Client: A tryptophan in this site receives a hydrogen bond from my minibinder's backbone, with a leucine resting against it. The target is a Spy/CpxP family protein refolding chaperone from an unclassified Cupriavidus.

Target sequence: MGPDMMGGGMGPGMMGGYGEGHGMGMGAQHWARIPGMNLSDEQRAKINRIADDTRKAHCTTVGAMMDQQARLRDLYGAQKPDEAAIDDTYKTIGKLRSQMYDSTVDAHKRMEAVLTKEQQDVLHRYWR

Starting binder, 63 residues: MPLFSKKELEQIIFEAKVYGLLFIDDDEDLTEEEIIEEFLKKNGVFTPEEIKQVFDYFKEEQQ

Modelled complex:
């Protein structure tokens, strides 16, 4: 279970160039493609703050998961397998994945609270 | 042999979509599939086999 971390996941991707784009605020987020969304400048600022908070939480959780991957590498490299420690490590990874999901649900709820009811209907129709 | 349950796959796809809403610039011309790929690769904790499982599930769901 020690995946080749050099093969596809080694870049600085979790903190990469979010918000990079050609237009000044045009299409800064995927939301610009949704017909009828029409976010105000104030709504964009609130959503950007949610994104910043979410990024910080996800970076922390991903870092903890990478620590667990390093622990798996060490456990599988040992001469005798410690199956209890391996199982415990996978259990911890599962908890960290649950933390990621919960943080994402919170971010989504906060984003919807920024929107008007009409904008929420647009978003739900787009996602359905 | 599934690595994730159906519930976990649905959660991962939801996470990828929210990631796209918050973090991916619209100027990048990414399809929904490309958004999922970027999320899985940039979060660095998914194996290639897990990434394949998520994509296979996503393609099935689009049917």
């Amino acid at each position: 279970m020690g995946p080749d971390m050099m093969g596809g996941g080694m870049g600085p991707g979790m903190m990469g160039g979010y918000g990079e784009g050609h237009g000044m605020g045009m299409g800064a987020q995927h939301w610009a493609r949704i017909p009828g969304m029409n976010l105000s400048d104030e709504q964009r600022a609130k959503i950007n703050r949610i994104a910043d908070d979410t990024r910080k939480a996800h970076c922390t959780t991903v870092g903890a998961m990478m620590d667990q991957q390093a622990r798996l590498r060490d456990l599988y490299g040992a001469q005798k397998p410690d199956e209890a420690a391996i199982d415990d490590t996978y259990k911890t990874i599962g908890k960290l994945r649950s933390q990621m999901y919960d943080s994402t649900v919170d971010a989504h709820k906060r984003m919807e609270a920024v929107l008007t009811k009409e904008q929420q209907d647009v978003l739900h129709r787009y996602w359905r | 042999m599934p690595l994730f349950s159906k519930k976990e796959l649905e959660q991962i796809i939801f996470e990828a979509k929210v990631y796209g809403l918050l973090f991916i610039d619209d100027d990048e011309d990414l399809t929904e599939e490309e958004i999922i790929e970027e999320f899985l690769k940039k979060n660095g904790v998914f194996t290639p086999e897990e990434i394949k499982q998520v994509f296979d599930y996503f393609k099935e769901e689009q049917q």

Consultant: That is the target's Trp31, in a mostly helical site. All the structures and outcomes here are computed predictions about the interface, not measurements. Each trial mutates the incumbent, the best binder so far, and is compared with it.

Client: What about aspartate 25 to proline and aspartate 29 to glutamate?

Consultant: Both sit in a binder loop, where Asp25 grazes the target around Gly27 and Asp29 forms a salt bridge with its Arg33. The pair is expected to hurt badly. No reliable pose emerges, so there are no new contacts to explain why.

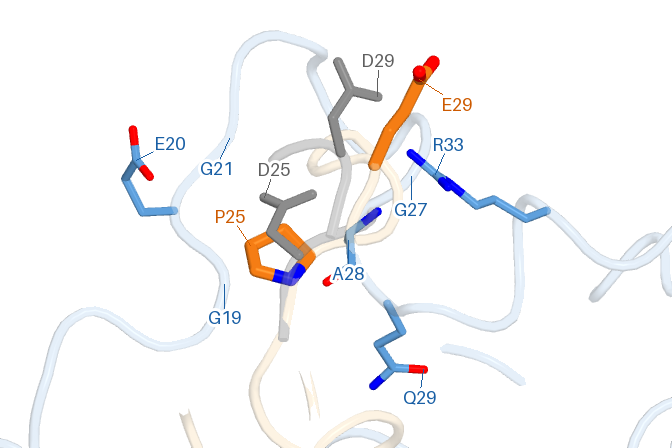
Aspartate 25 to proline and aspartate 29 to glutamate, overlaid on the incumbent's pose near target Gln29 and Arg33, with old side chains gray, new ones orange and target residues blue. Dashes in these pictures mark polar contacts in a single prediction; the discussion ignores those that don't recur across predictions.

Client: Phenylalanine 14 to tyrosine, glutamate 15 to aspartate, leucine 22 to asparagine and phenylalanine 23 to glutamine?

Consultant: All lie in the first helix. Phe14 and Glu15 rest on the target's Tyr101 and Thr104, Leu22 and Phe23 on its Ala51 and Thr54. This is predicted to be very damaging, and the binding mode becomes uncertain. Polar groups probably suit these packing positions poorly.

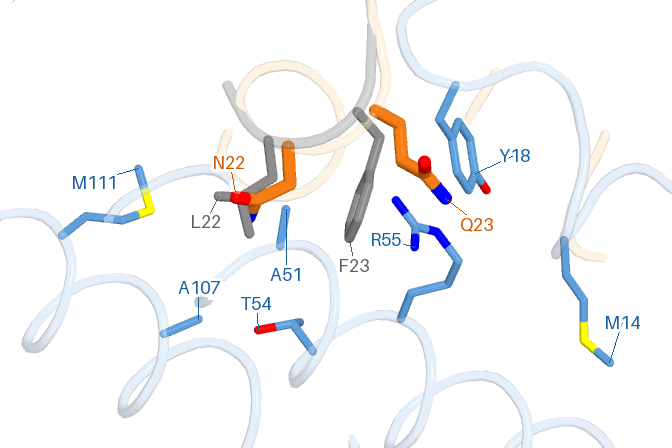
Phenylalanine 23 to glutamine and leucine 22 to asparagine, overlaid near target Ala51, Thr54 and Met111.

Client: Phenylalanine 4 to valine, glutamate 15 to glutamine, lysine 17 to methionine and lysine 42 to phenylalanine?

Consultant: Phe4, Glu15 and Lys17 meet the target's Arg97, Tyr101 and Trp127 respectively, while Lys42 skims its Met14. The set is predicted to be highly harmful. Without a dependable pose, no one mutation can be blamed.

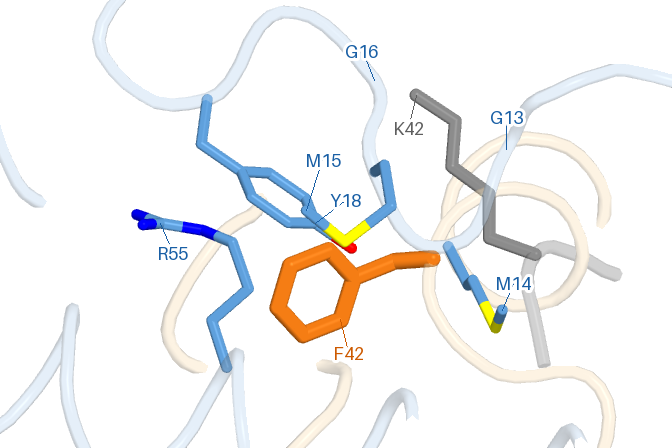
Lysine 42 to phenylalanine, overlaid near target Met14 and Gly16.

Client: Aspartate 26 to proline and glycine 44 to proline?

Consultant: Both are loop residues, Asp26 against the target's His30 and Arg33, Gly44 just reaching its Gln69. Together they are expected to hurt severely, leaving the binder's placement unclear. Proline restricts the backbone, but either or both could be responsible.

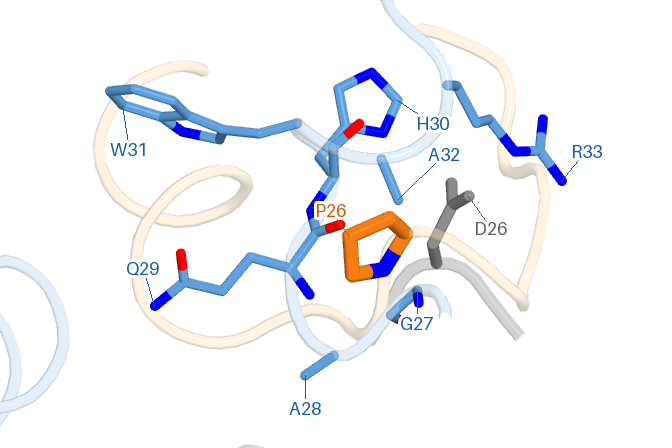
Aspartate 26 to proline, overlaid near target His30 and Arg33.

Client: Phenylalanine 23 to leucine and glutamate 50 to arginine?

Consultant: Phe23 covers the target's Tyr18, Ala51, Thr54 and Arg55, and Glu50, in the third helix, pairs with its Arg97. The change is predicted to be very harmful, with no credible pose. Plausibly, leucine covers less surface and arginine turns attraction into repulsion.

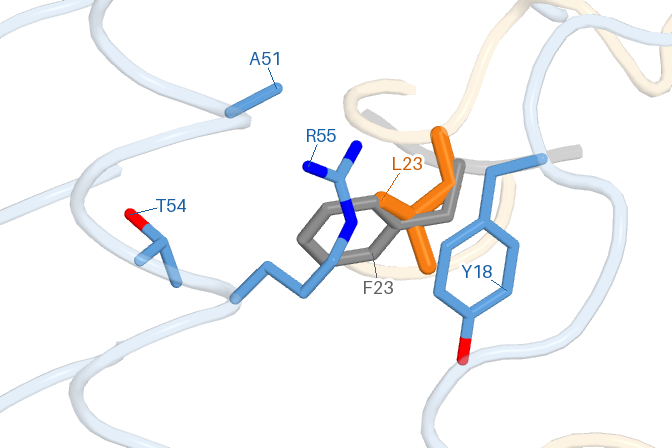
Phenylalanine 23 to leucine, overlaid near target Ala51, Thr54 and Arg55.

Client: Glutamate 15 to proline, tyrosine 19 to serine, leucine 21 to isoleucine and leucine 30 to asparagine?

Consultant: Glu15 touches the target's Tyr101, Tyr19 its Tyr18, and Leu30 only brushes its Arg33. Leu21 nestles among target Trp31, Met111, Leu123 and Trp127. These mutations are expected to hurt greatly, and no convincing complex forms. Proline may disrupt the first helix, and isoleucine may fit that hydrophobic cluster poorly.

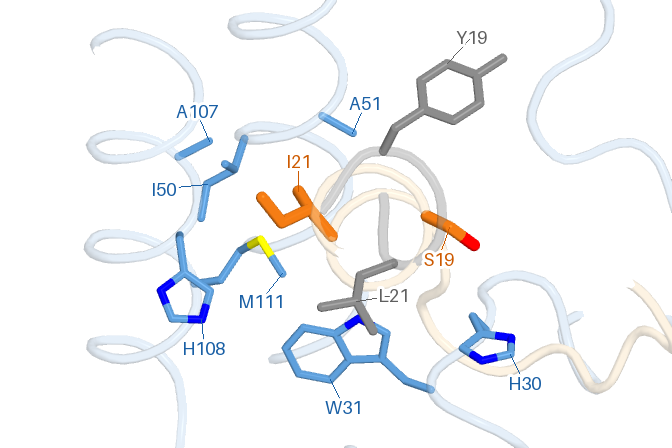
Leucine 21 to isoleucine and tyrosine 19 to serine, overlaid near target Trp31 and Met111.

Client: Glutamate 15 to methionine and phenylalanine 46 to tyrosine?

Consultant: Glu15 lies on the target's Tyr101 and Thr104, and Phe46, in a loop, on its Arg97. This pair is predicted to be advantageous and gives the new incumbent. Met15 keeps those neighbours and adds the target's Met100, while Tyr46 stays on Arg97. The pose shifts, taking Tyr19 and Phe23 off the target's Tyr18. A flexible nonpolar chain probably suits this patch better than a charge, although Tyr46 may contribute too.

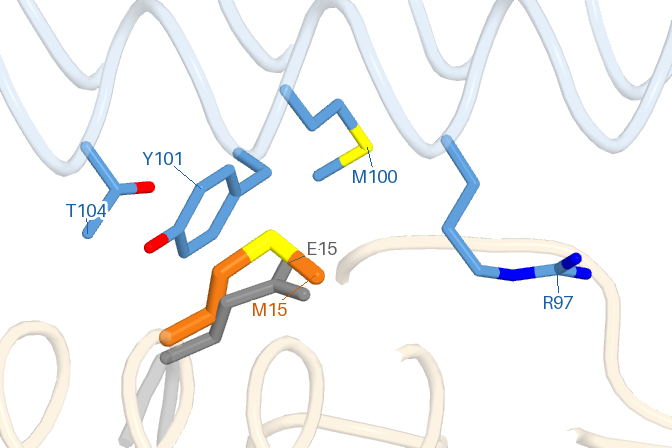
Glutamate 15 to methionine, with target Met100, Tyr101 and Thr104.

Client: Glycine 20 to valine, isoleucine 24 to glycine, glycine 44 to proline and glutamate 61 to leucine?

Consultant: Gly20 and Ile24 now only graze the target's His30, and Gly44 its Val62 and Met65. Glu61 has no lasting contact. The combination is expected to help, and all four mutations enter the incumbent. Val20 packs against His30, while the other three touch little or nothing. In the shifted pose, Val18 gains the target's Trp127, Asn43 its Met100, and Asp25 a backbone hydrogen bond to His30, though Asp26 stops packing on His30 and Arg33. Valine may fill a gap while glycine lets the loop adjust. Pro44, earlier part of a losing pair, is evidently compatible with this setting.

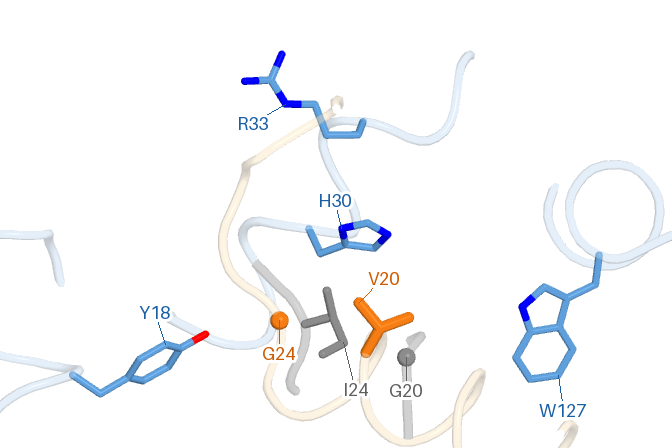
Isoleucine 24 to glycine and glycine 20 to valine, with target His30 and Arg33.

Client: Phenylalanine 14 to methionine, valine 18 to alanine, leucine 21 to alanine and aspartate 26 to asparagine?

Consultant: The first three surround the target's Trp127, and Asp26 makes a backbone hydrogen bond to its Arg33. This is predicted to be severely damaging, and the pose becomes unreliable. Smaller side chains would likely hollow out the hydrophobic contact.

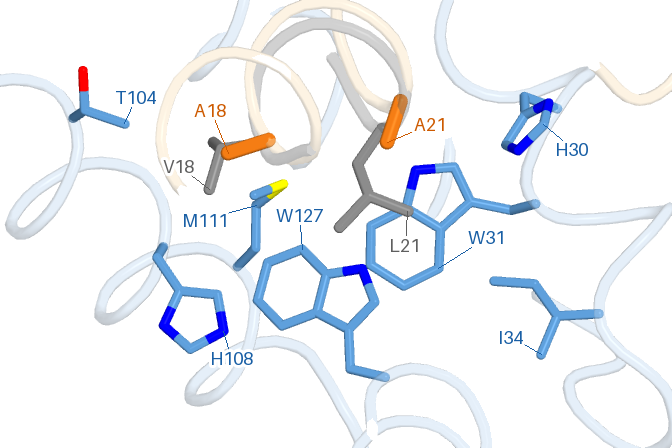
Leucine 21 to alanine and valine 18 to alanine, overlaid near target Trp31, His108 and Trp127.

Client: Aspartate 26 to proline and valine 45 to methionine?

Consultant: Asp26 touches the target's Gln29 and Arg33. Val45, in a loop, sits on its Val62 and Met65, with a backbone bond to Gln69. The pair is expected to hurt considerably. Pro26 adds the target's His30, and Met45 reaches its Met100, trading the Gln69 bond for one to Arg97. But the binder shifts, Asp25 loses its His30 bond and Phe39 leaves Met100, so the local gains may displace better contacts.

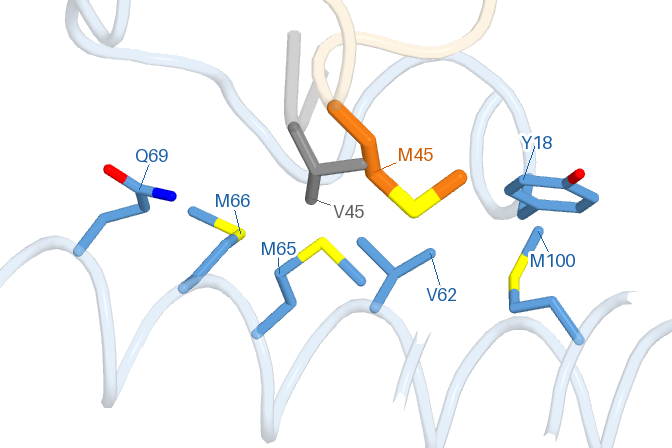
Valine 45 to methionine, with target Val62, Met65 and Met100.

Client: Phenylalanine 23 to glutamate, aspartate 25 to serine, glutamate 28 to aspartate and lysine 42 to tyrosine?

Consultant: Phe23 lies across the target's Ala51, Thr54 and Arg55, and Asp25 bonds to its His30. Glu28 and Lys42 hardly reach it. The set is predicted to be very harmful and yields no trustworthy pose. Replacing a packed ring with a charge is a likely cost.

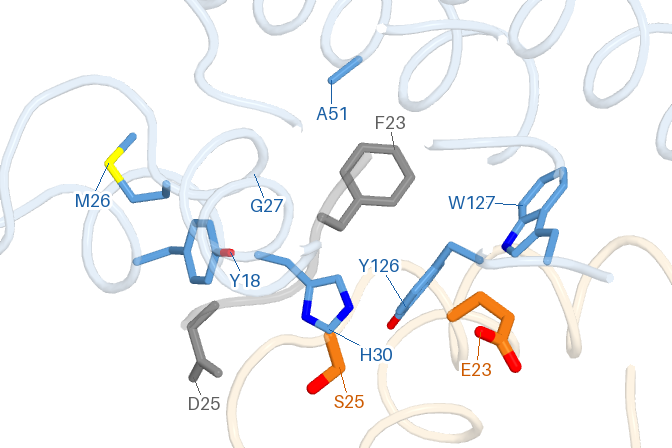
Phenylalanine 23 to glutamate and aspartate 25 to serine, overlaid near target His30 and Ala51.

Client: Phenylalanine 4 to alanine, leucine 22 to valine, aspartate 25 to glutamate and glutamate 50 to isoleucine?

Consultant: Phe4 and Glu50 both engage the target's Arg97, Leu22 sits among its Ile50, Ala51, Thr54 and Met111, and Asp25 holds its His30. This is expected to hurt badly, with the placement unresolved. Arg97 would lose both a ring and a countercharge, which may explain part of it.

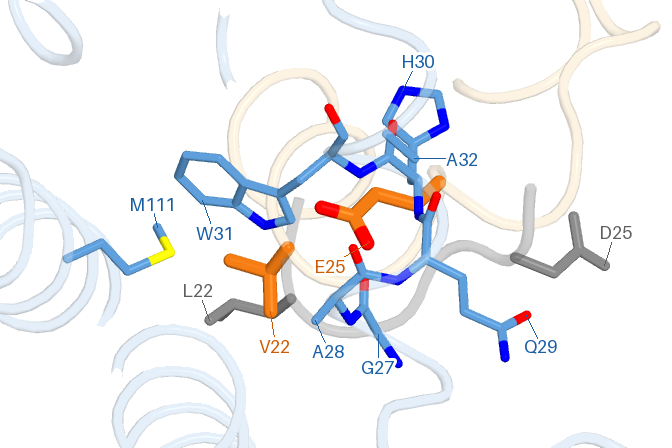
Leucine 22 to valine and aspartate 25 to glutamate, overlaid near target His30, Trp31 and Met111.

Client: Phenylalanine 4 to leucine, phenylalanine 14 to glycine, aspartate 25 to asparagine and asparagine 43 to tyrosine?

Consultant: Phe4 meets the target's Arg97, Phe14 spans its Tyr101 to Trp127, Asp25 bonds to His30, and Asn43 touches Val62 and Met100. The result is predicted to be highly damaging. Tyr43 gains a hydrogen bond to the target's His58, but Leu4, Gly14 and Asn25 retain only glancing contact, and Lys17 and Val18 slip off Trp127. The new bond apparently cannot repay so much lost packing.

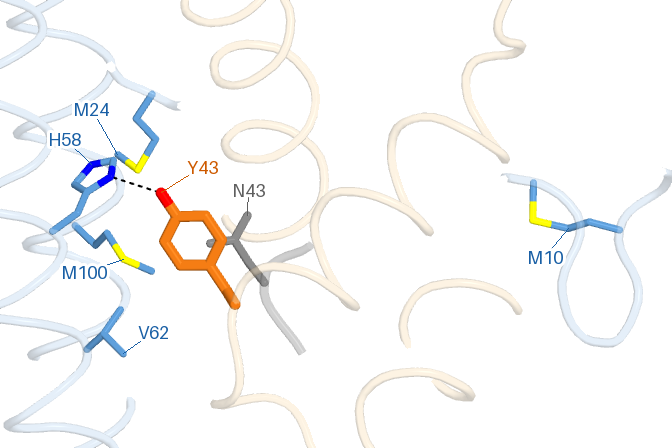
Asparagine 43 to tyrosine, with target His58, Val62 and Met100.

Client: Phenylalanine 23 to lysine and proline 44 to arginine?

Consultant: Phe23 rests partly on the target's Arg55, and Pro44 skims its Val62, Met66 and Gln69. These are expected to hurt greatly, and no firm pose results. Lysine gives up the ring and may be repelled by Arg55.

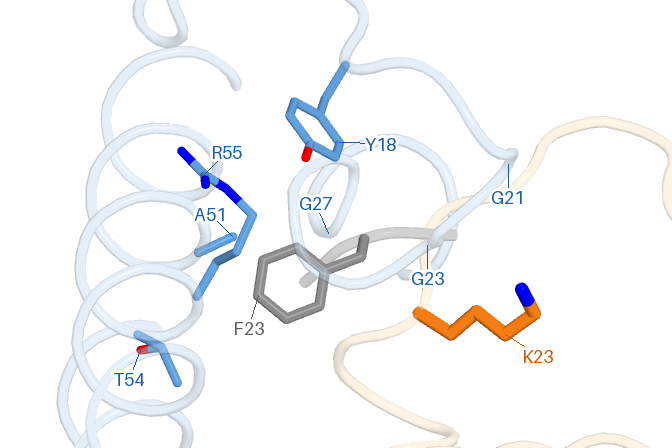
Phenylalanine 23 to lysine, with target Ala51, Thr54 and Arg55.

Client: Phenylalanine 14 to tyrosine, leucine 21 to valine, glycine 24 to glutamine and glutamate 50 to tyrosine?

Consultant: Phe14 and Leu21 share the target's Trp127, Gly24 brushes its His30, and Glu50 pairs with its Arg97. The set is predicted to be severely harmful, leaving the binding mode in doubt. A shorter residue at 21 and a missing salt bridge are both suspects.

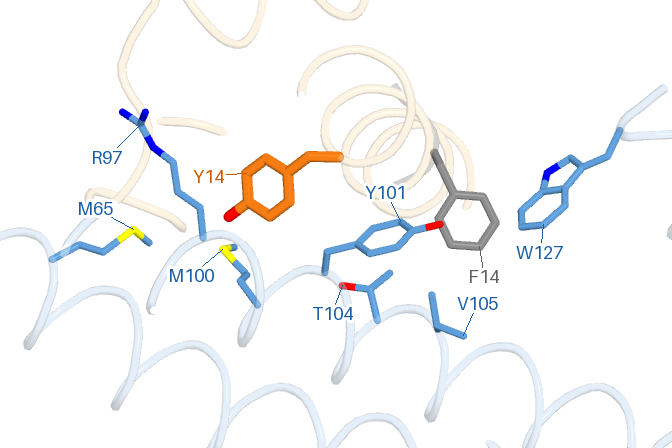
Phenylalanine 14 to tyrosine, overlaid near target Tyr101, Thr104 and Trp127.

Client: Aspartate 25 to proline and valine 45 to methionine?

Consultant: Their backbones bond to the target's His30 and Gln69 respectively. The pair is expected to hurt, though less drastically. Both bonds survive, Pro25 adds the target's Met24, and Met45 reaches its Met100 as Asn43 loses it. Methionine may merely displace a neighbour, but the contacts do not clearly explain the decline.

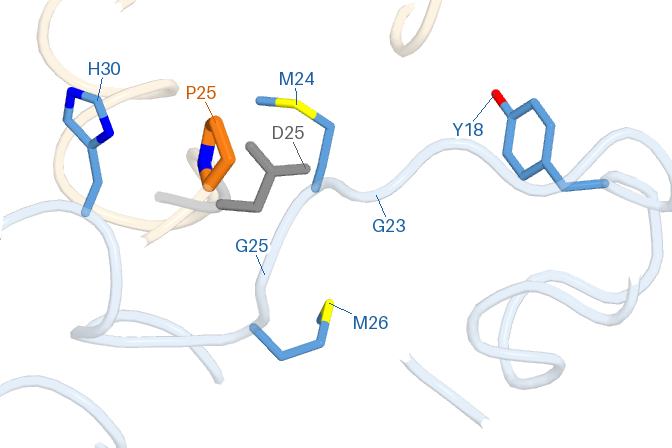
Aspartate 25 to proline, with target Met24 and His30.

Client: Phenylalanine 4 to leucine, valine 18 to isoleucine, leucine 22 to alanine and glutamate 50 to leucine?

Consultant: Phe4 and Glu50 hold the target's Arg97, Val18 touches its Thr104, His108 and Trp127, and Leu22 reaches from its Ile50 to Met111. This is predicted to be very damaging. Ile18 keeps its partners, but Ala22 packs only on Met111, and both new leucines scarcely reach Arg97. The pose shifts, pulling Phe14 off Thr104 and His108. Binder Glu8 takes up a salt bridge with Arg97, apparently too little compensation.

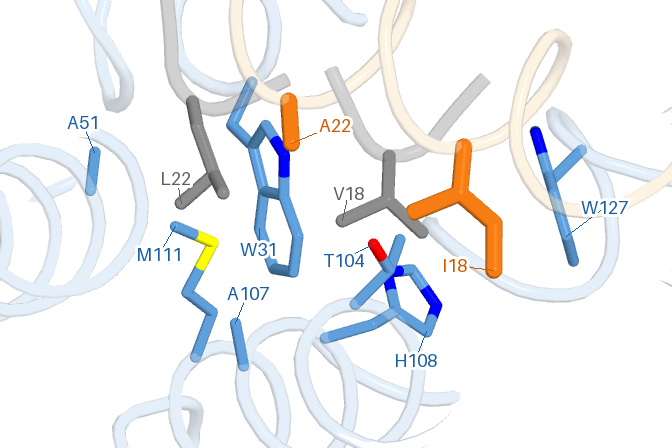
Leucine 22 to alanine and valine 18 to isoleucine, with target His108, Met111 and Trp127.

Client: Phenylalanine 4 to leucine, aspartate 25 to proline, aspartate 26 to proline and phenylalanine 55 to leucine?

Consultant: Phe4 leans on the target's Arg97, the aspartates bond to its His30 and Arg33, and Phe55 makes no stable contact. The set is predicted to be harmful. Both prolines preserve the backbone bonds, but Leu4 nearly leaves Arg97, and Asn43 loses the target's Val62 and Met100. That lost packing may outweigh small gains in the loop around Val45.

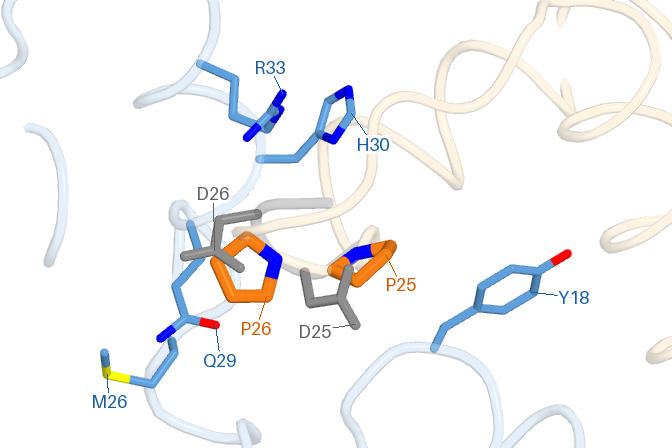
Aspartate 25 to proline and aspartate 26 to proline, with target Gln29, His30 and Arg33.

Client: Methionine 15 to glutamine, aspartate 27 to tyrosine, glutamate 28 to tryptophan and valine 45 to tyrosine?

Consultant: Met15 lies on the target's Met100, Tyr101 and Thr104, Val45 on its Val62 and Met65, and both acids graze its Arg33. These mutations are expected to hurt substantially. Gln15 keeps the same neighbours, Trp28 gains the target's His30, Pro35 and Tyr126, and Tyr45 adds Met100. However, the pose shifts, Val20 leaves His30 and Phe39 leaves Met100. The bulky rings may crowd out existing contacts, and glutamine is more polar than methionine.

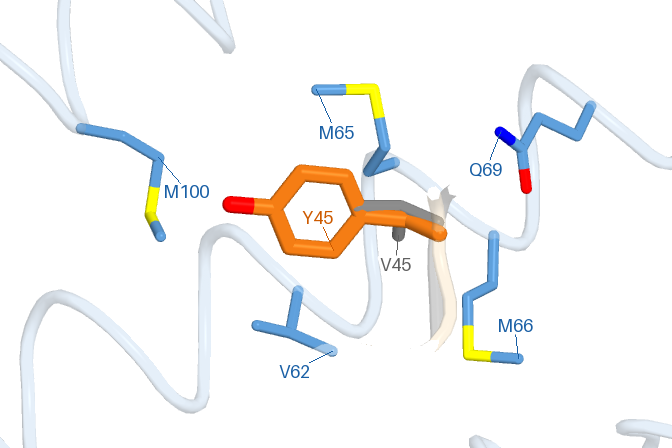
Valine 45 to tyrosine, with target Val62, Met65 and Met100.

Client: Which design comes out best?

Consultant: The incumbent carrying Met15, Val20, Gly24, Pro44, Tyr46 and Leu61. It is predicted to be far better than the start, with a confidently modelled interface.

Its sequence: MPLFSKKELEQIIFMAKVYVLLFGDDDEDLTEEEIIEEFLKKNPVYTPEEIKQVFDYFKELQQ

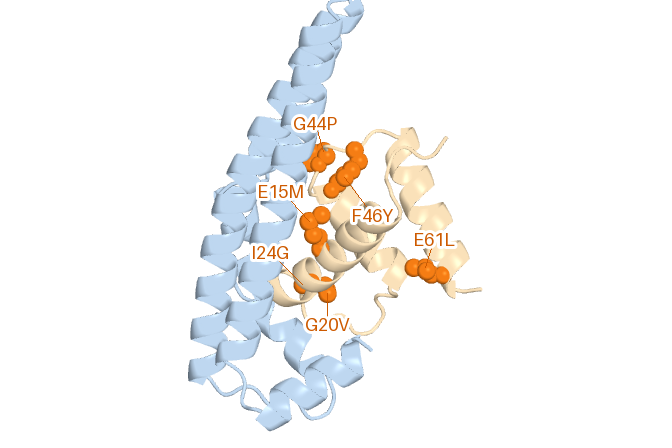
The whole final complex, target pale blue and binder pale orange, with side chains that differ from the start as orange spheres.

Client: What does this target want from a binder?

Consultant: The predictions favor a hydrophobic face on the binder's first helix. That means Phe14 and Val18 against the target's Thr104, His108 and Trp127, methionine at 15 by its Met100 and Tyr101, and valine at 20 on its His30. Leu21 belongs against target Trp31, with Leu22 and an aromatic Phe23 over Ala51 and Thr54. They also favor a ring at 4 and an acid at 50 for the target's Arg97, backbone bonds from the loop at 25 and 26, and a compact Val45 against its Val62 and Met65.

They disfavor smaller or more polar residues on that helical face, removing Arg97's partners, and adding loop bulk that displaces existing contacts. Because mutations always come in groups, each preference for a single position remains an inference.